# A nanobody on the helices of a manganese transport regulator

The surface this nanobody covers, on the manganese transport regulator from Bacillaceae, is mostly helical, with leucine and aromatic side chains beside a stretch rich in charge. The structures and binding changes described here are all computed predictions, not measurements.

Target sequence: MERGAYSVVSPSEERYLEEIYYQVLENGYARISHIAKSLNVGVPSASRMAGRLSSQGYLDYEPYGIINLTKKGFAIGRELERNHKVLENFFRLVKLEEALIQQEVKNIEHHISSEAVGKIKAYLEMHTKMKS

Starting nanobody: EVQLVESGGGVVQPGGSLRLSCAASGFIFKYFPMYWYRQAAGIERELIATIKEDGGTKYVDSVKGRFTISRDNSENTMYLQMNSLRAEDTGLYYCARERPYDSALMYWGQGTLVTVSS

In silico complex, binder last:
Amino acid sequence: MERGAYSVVSPSEERYLEEIYYQVLENGYARISHIAKSLNVGVPSASRMAGRLSSQGYLDYEPYGIINLTKKGFAIGRELERNHKVLENFFRLVKLEEALIQQEVKNIEHHISSEAVGKIKAYLEMHTKMKS
Amino acid sequence: EVQLVESGGGVVQPGGSLRLSCAASGFIFKYFPMYWYRQAAGIERELIATIKEDGGTKYVDSVKGRFTISRDNSENTMYLQMNSLRAEDTGLYYCARERPYDSALMYWGQGTLVTVSS
């Protein structure tokens, strides 16, 4: 399954960029060991993926397993965060049980195009109130 | 460690004004939408104003035209200017930021008390 014509990163790469984005927003940086723990993967796997994302221009490596986002990586992370919220609110609009929402968003968020999410967002804006 | 600290609450007469501040630390403030909530005694917190990272604002009808939310990203501070205050505006005012992933969950400040009484 392919994302739309505008996606240049894989679903697995998106999972990493999203987690790194949140850690960078919170702490000013991300740490490979914390990313591995959060994603429930081995540190070698996280390190290898971080290296791949760095070679693609999304991350900057710093000493001692510390990483930051480039402007390019930050932009993708921000888009992923926005898409996550749209999908959450869509499931709330259709009255999915709150306990299931995060799992269903996790199941689909890296397998849906930004264009499709944009259409869902437009629908939400027609049918929802102020709260984001 | 996300920390939000409200200040500027106090006692004011009806028709008066107050300016609330929310000092933020432990995160990169400019990248987050921020929220003001209020809670009157015995009822649930209600969202009253939102300010997006780009400065866009939204208000509930009961405060629209009287309250103005703003932010100063260089000072990591959000503000709520409250004019034409009424007795029903009395309550504990909280600033809030969403938690990662689940937008229904918030980091909260401790709140600042606003009392509108003669």
């Amino acid at each position: 399954m392919e994302r739309g014509a505008y996606s240049v990163v894989s679903p697995s790469e998106e999972r990493y960029l999203e987690e790194i984005y949140y850690q960078v927003l919170e702490n000013g940086y991300a740490r490979i060991s914390h990313i591995a723990k959060s994603l429930n993967v081995g540190v070698p796997s996280a390190s290898r993926m971080a290296g791949r994302l760095s070679s693609q221009g999304y991350l900057d490596y710093e000493p001692y397993g510390i990483i930051n986002l480039t402007k390019k990586g930050f932009a993708i992370g921000r888009e992923l965060e926005r898409n996550h919220k749209v999908l959450e609110n869509f499931f709330r609009l259709v009255k999915l049980e709150e306990a299931l929402i995060q799992q269903e968003v996790k199941n689909i968020e890296h397998h849906i195009s930004s264009e499709a999410v944009g259409k869902i967002k437009a629908y939400l804006e027609m049918h929802t109130k102020m709260k984001s | 460690e996300v920390q939000l600290v409200e200040s500027g609450g106090g006692v004011v007469q009806p028709g008066g004004s107050l300016r609330l501040s929310c000092a933020a630390s432990g995160f990169i403030f400019k990248y987050f939408p921020m929220y003001w909530y209020r809670q009157a005694a015995g009822i649930e917190r209600e969202l009253i104003a939102t300010i997006k990272e780009d400065g866009g604002t939204k208000y509930v009808d009961s405060v629209k035209g009287r309250f103005t939310i703003s932010r100063d990203n260089s000072e990591n501070t959000m503000y709520l200017q409250m004019n034409s205050l009424r007795a029903e505006d009395t309550g504990l005012y909280y600033c809030a930021r969403e938690r990662p992933y689940d937008s229904a969950l918030m980091y909260w400040g401790q709140g600042t008390l606003v009392t509108v009484s003669s």

Numbering runs sequentially along each chain, without an antibody scheme. Each trial makes one change to the template, the best design so far.

## The Leu25 patch and the acidic patch

Q: In the binder's CDR1 loop, Ile28 rests on target Leu25, and their backbones share a hydrogen bond. After I28Y, how well does this nanobody bind?

A: Probably far less well than before. No reliable placement on the target emerges, so we can only infer that tyrosine is too bulky here.

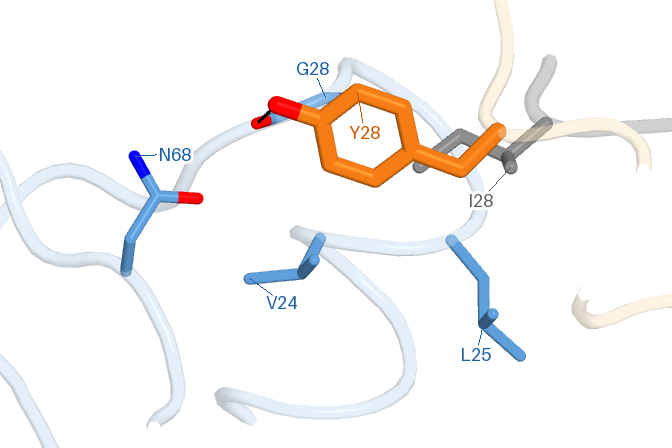
I28Y near target Leu25 and Gly28, with the old side chain gray, the new one orange and target residues blue. Dashes in these pictures mark polar contacts in a single prediction; the text counts only contacts that most of the models share.

Q: In CDR3, Asp102 touches target Gln102 and lies near the like charges of target Glu88 and Glu98. What is the binding outcome of D102K?

A: A large predicted reduction, with no dependable pose. Lysine looks suited to acidic neighbours, but aspartate's short, polar shape may matter more than their charge.

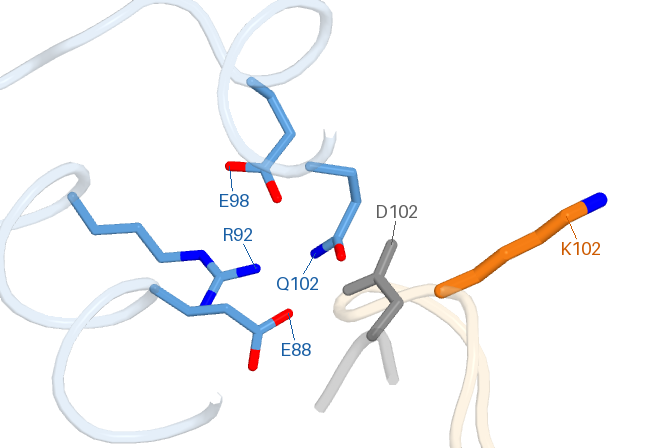
D102K laid onto the template's pose, near target Glu88, Arg92, Glu98 and Gln102.

Q: Phe32 of CDR1 lies against target Leu25. Would the F32H variant outcompete the template for the target?

A: Yes, by a wide predicted margin. Histidine keeps the Leu25 contact and hydrogen-bonds to that residue's backbone, while binder Ile28 gains contact with target Asn27 and Gly28. A ring that can both pack and donate a hydrogen bond likely suits this helix end. F32H joins the template.

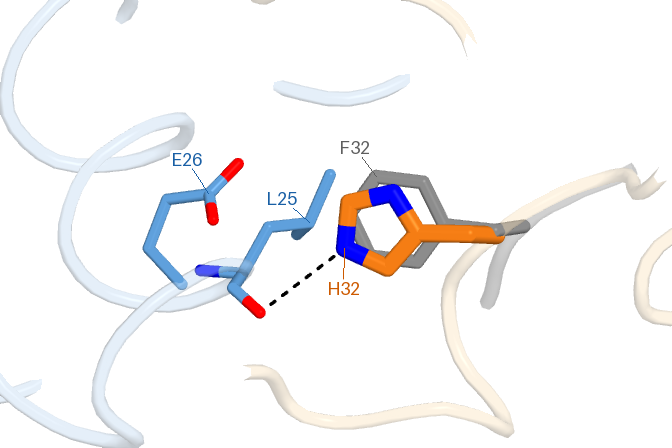
F32H beside target Leu25 and Glu26.

Q: Next door, binder Tyr31 covers target Leu25 and Phe74. Relative to the template, is the Y31R variant a tighter or a looser binder?

A: Much looser, by prediction, and its position is uncertain. A flexible, charged side chain is probably a poor substitute for a ring on this nonpolar surface.

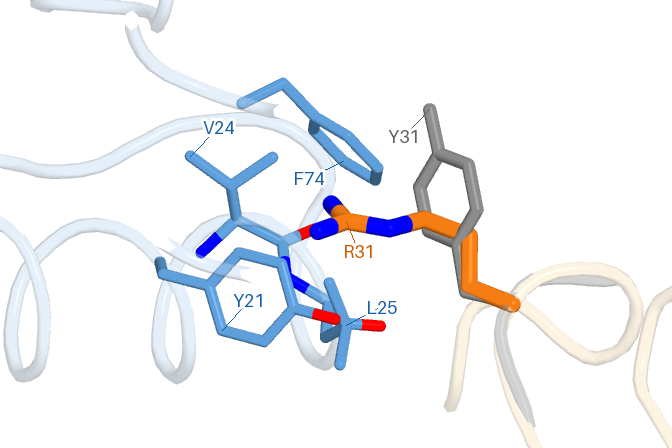
Y31R laid onto the template's pose, near target Val24, Leu25 and Phe74.

## CDR3 against the helices

Q: The binder's own Glu98 forms a salt bridge with target Lys85. After E98S, how well does the nanobody bind?

A: About as well as before, the prediction suggests, so the template keeps glutamate. Serine finds no lasting partner, and binder Ile28 loses target Leu25 and Asn27. However, binder Tyr35 now hydrogen-bonds to target Lys85, and binder Glu53 and Asp54 pair with target Arg82, which may offset the losses.

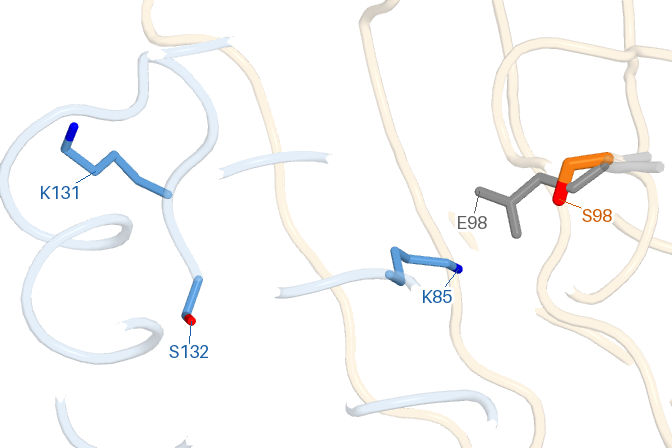
E98S with target Lys85, Lys131 and Ser132.

Q: In the current template, binder Asp102 also makes a salt bridge with target Arg92 and a hydrogen bond with target Gln102. What does D102L do to binding?

A: It brings a steep computed reduction and leaves no trustworthy pose. Leucine can make neither polar contact, which likely outweighs any relief from charge repulsion.

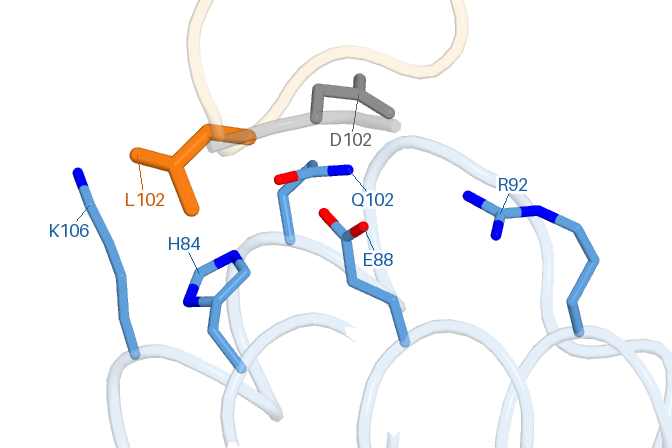
D102L with target Glu88, Arg92 and Gln102.

Q: E98D shortens the binder side chain that pairs with target Lys85 but keeps its charge. Would this variant outcompete the template?

A: No, it is predicted to lose heavily. The salt bridge survives, binder Glu53 pairs with target Arg78, and binder Lys58 and Tyr59 reach target Lys131. Binder Ile28 loses target Leu25 and Asn27, but it does so with serine too, so the contacts do not explain this drop.

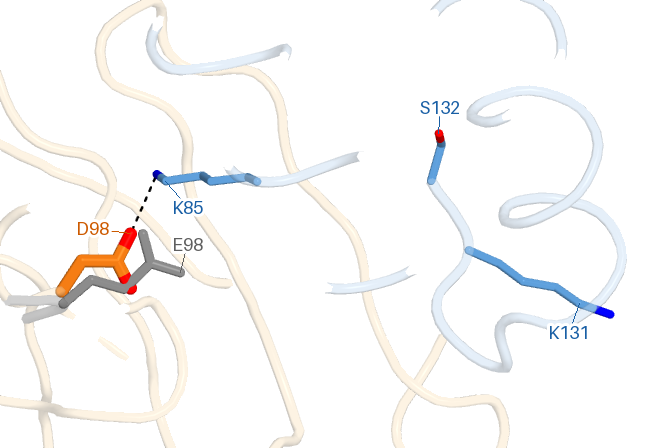
E98D with target Lys85, Lys131 and Ser132.

Q: Binder Tyr101 sits against target Glu18, Tyr22 and His84, hydrogen-bonding to Glu19 and, through its backbone, to His84. Is the Y101T variant tighter or looser than the template?

A: Far looser in the prediction, with no settled binding position. Threonine is presumably too small to span the surface the ring covers.

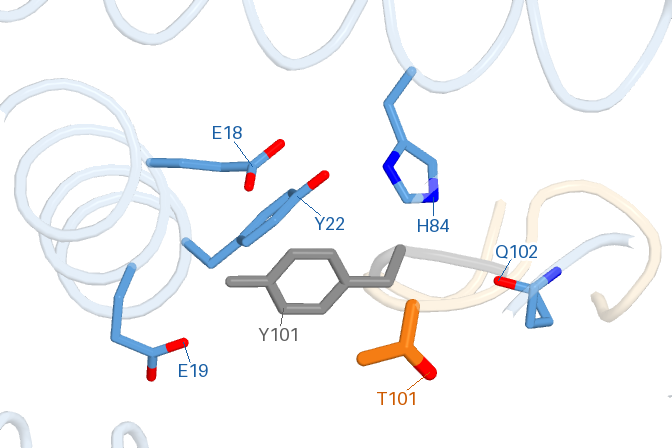
Y101T with target Glu18, Glu19, Tyr22 and His84.

Q: Return to binder Asp102, held by target Arg92 and Gln102. After D102R, how well does the nanobody bind?

A: Probably much less well, and the modelled complex is unreliable. Lysine, leucine and arginine all fare poorly, which suggests that aspartate's particular partners count for more than the acidity around it.

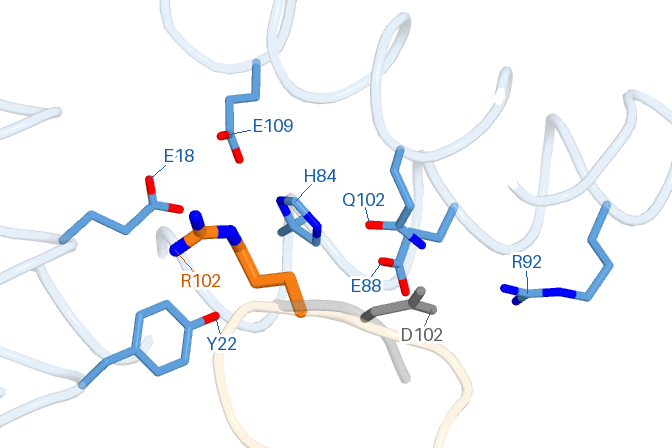
D102R with target Glu88, Arg92, Gln102 and Glu109.

## CDR1 along target Leu25 to Gly28

Q: Binder Phe27 only grazes target Leu25 and Glu26. What is the binding outcome of F27R?

A: A large predicted reduction, without a credible pose. Such faint contacts do not account for it; the ring may instead support the shape of CDR1.

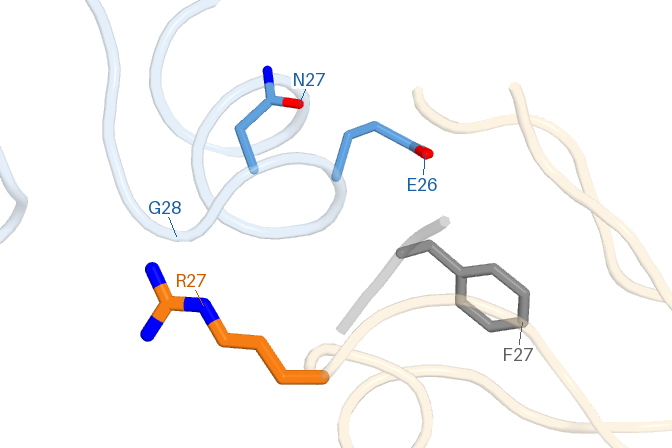
F27R laid onto the template's pose, near target Glu26, Asn27 and Gly28.

Q: Binder Ile28 touches target Leu25, Asn27 and Gly28, with its backbone bonded to that of Leu25. Would the I28V variant outcompete the template?

A: Yes, it is expected to. Valine keeps all but the Gly28 contact. Elsewhere, binder Leu47 leaves target Met130 and Lys131, binder Asp102 moves away from target Glu98, and binder Glu98 nears target Glu81. The smaller branched side chain may let the nanobody settle more comfortably. I28V is carried forward.

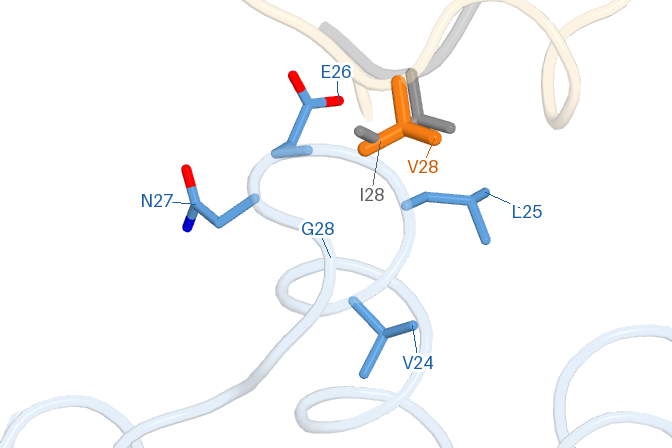
I28V beside target Val24 through Gly28.

Q: Binder Val28 now rests on target Leu25 and Asn27. Is the V28N variant a tighter or a looser binder than the template?

A: Much looser, as computed, and it cannot be placed with confidence. Asparagine is near valine in size but polar. Together with the tyrosine result, this suggests the position needs something both compact and nonpolar.

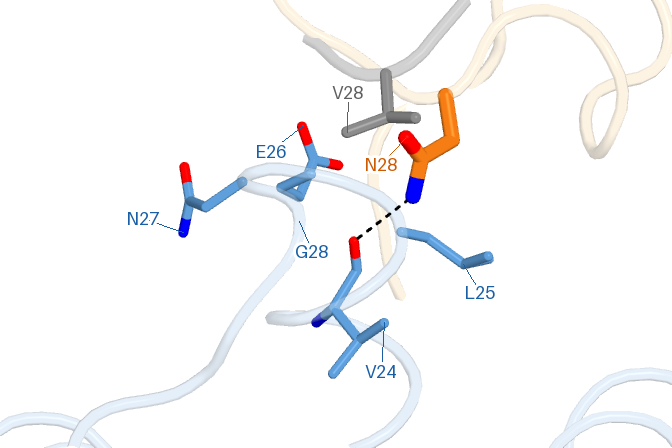
V28N beside target Val24 through Gly28.

## Around target Tyr22, Glu88 and Phe74

Q: Binder Tyr101 lays its ring on target Glu18, Tyr22 and His84 and offers its hydroxyl to Glu19. After Y101F, how well does the nebulous balance of packing and hydrogen bonding hold, and how well does the nanobody bind?

A: Better than before, by prediction. The Glu19 bond goes, but phenylalanine keeps the other contacts and adds target Tyr21, Leu80 and Glu81. Binder Arg99, Pro100 and Ser103 gain target Tyr22, Leu25 and Arg92 respectively, and binder Glu98 moves clear of target Glu81. Without the hydroxyl, the ring likely nestles further between the helices. Binder Asp102 loses its bridge to target Arg92, so that bridge alone may not explain aspartate's value. Y101F enters the template.

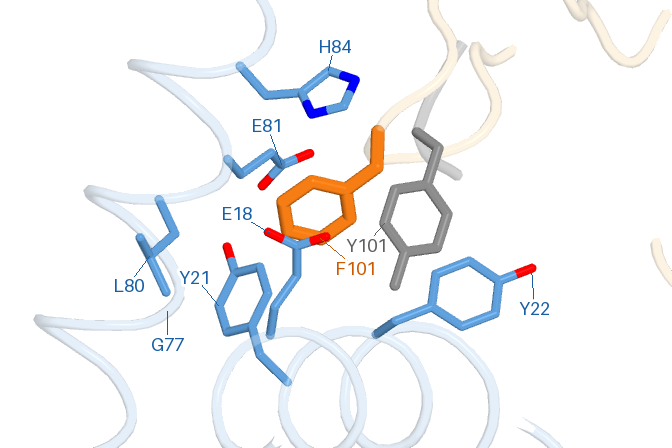
Y101F among target Glu18, Tyr21, Tyr22, Leu80, Glu81 and His84.

Q: Binder Ser103 hydrogen-bonds to target Glu88 and Arg92, and its backbone also bonds to Glu88. What is the binding outcome of S103I?

A: A predicted reduction. Isoleucine keeps the backbone bond and leans on target Lys85 and Glu88, but this packing apparently cannot replace the hydroxyl's bonds.

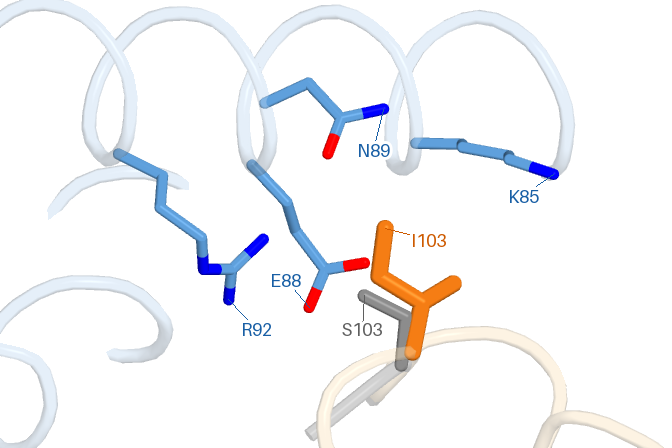
S103I with target Lys85, Glu88, Asn89 and Arg92.

Q: S103A simply removes the hydroxyl that reaches target Glu88 and Arg92. Would this variant outcompete the template?

A: No, it is expected to fall far behind. Alanine keeps the backbone bond and touches target Lys85, while binder Phe101 loses target Leu80. It gives up the same hydrogen bonds as isoleucine, perhaps with less packing in return.

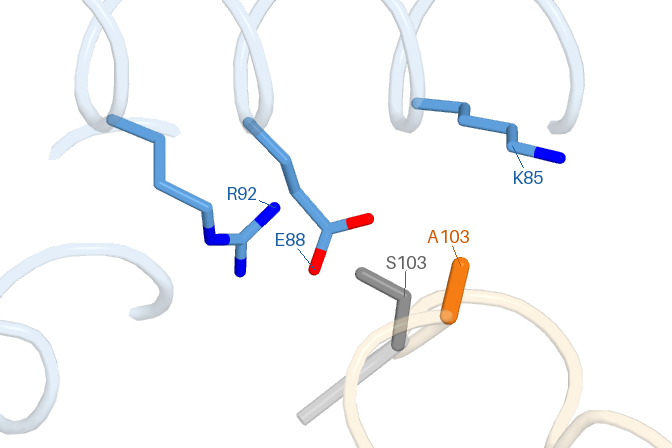
S103A with target Lys85, Glu88 and Arg92.

Q: Binder Tyr31 now spans target Val24, Leu25 and Phe74. Relative to the template, is the Y31N variant tighter or looser?

A: Looser, in the prediction. Asparagine touches Leu25 and bonds to the backbones of Val24 and Leu25, but misses Phe74. Binder Val28 leaves target Leu25 and shifts its backbone bond to Glu26. As with arginine, losing the ring probably costs nonpolar contact, though here the new bonds may soften the loss.

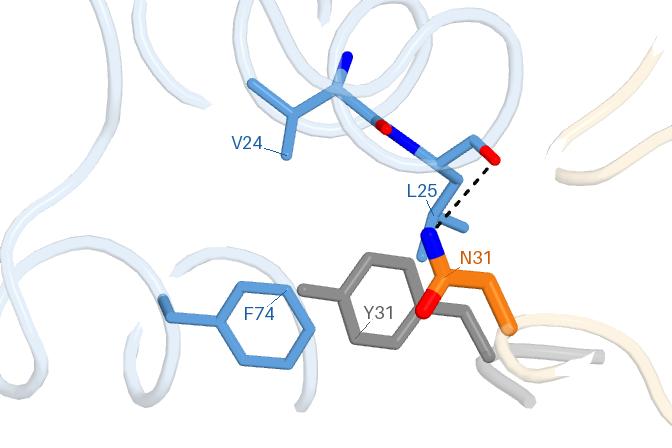
Y31N with target Val24, Leu25 and Phe74.

## The whole interface

The best design of the series carries F32H, I28V and Y101F. It is predicted to bind far better than the start, with a confidently modelled interface.

Final nanobody: EVQLVESGGGVVQPGGSLRLSCAASGFVFKYHPMYWYRQAAGIERELIATIKEDGGTKYVDSVKGRFTISRDNSENTMYLQMNSLRAEDTGLYYCARERPFDSALMYWGQGTLVTVSS

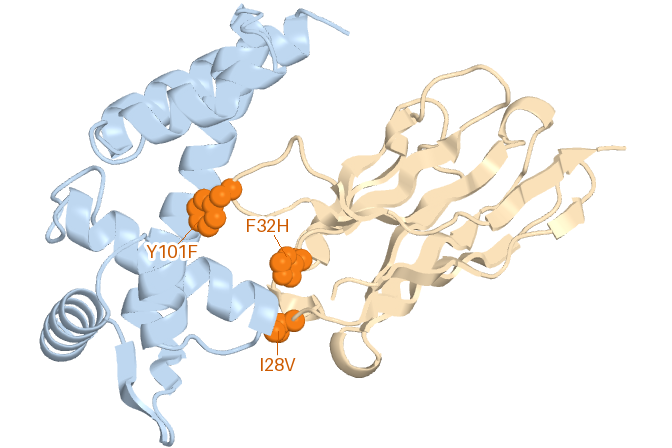
The final complex, with the target pale blue, the binder pale orange and side chains that differ from the start as orange spheres.

Around target Leu25, the predictions favor a CDR1 with compact, nonpolar Val28, aromatic Tyr31 reaching target Phe74, and His32 bonding to the target backbone. They also favor keeping binder Phe27, little as it touches.

In CDR3, they favor a plain aromatic ring at 101 between the helices, aspartate at 102 beside target Gln102, and a small hydroxyl at 103 for target Glu88 and Arg92. Binder position 98 accepts glutamate or serine, but not aspartate. Binder Arg97 pairs with target Glu26 and binder Pro100 rests on target Tyr22 and Leu25, though neither is varied here.

The predictions disfavor a bulky or polar residue at binder position 28, losing the rings at 27, 31 or 101, and nonpolar replacements at 102 or 103. They also argue against a positive charge at 102, however inviting the nearby target glutamates look.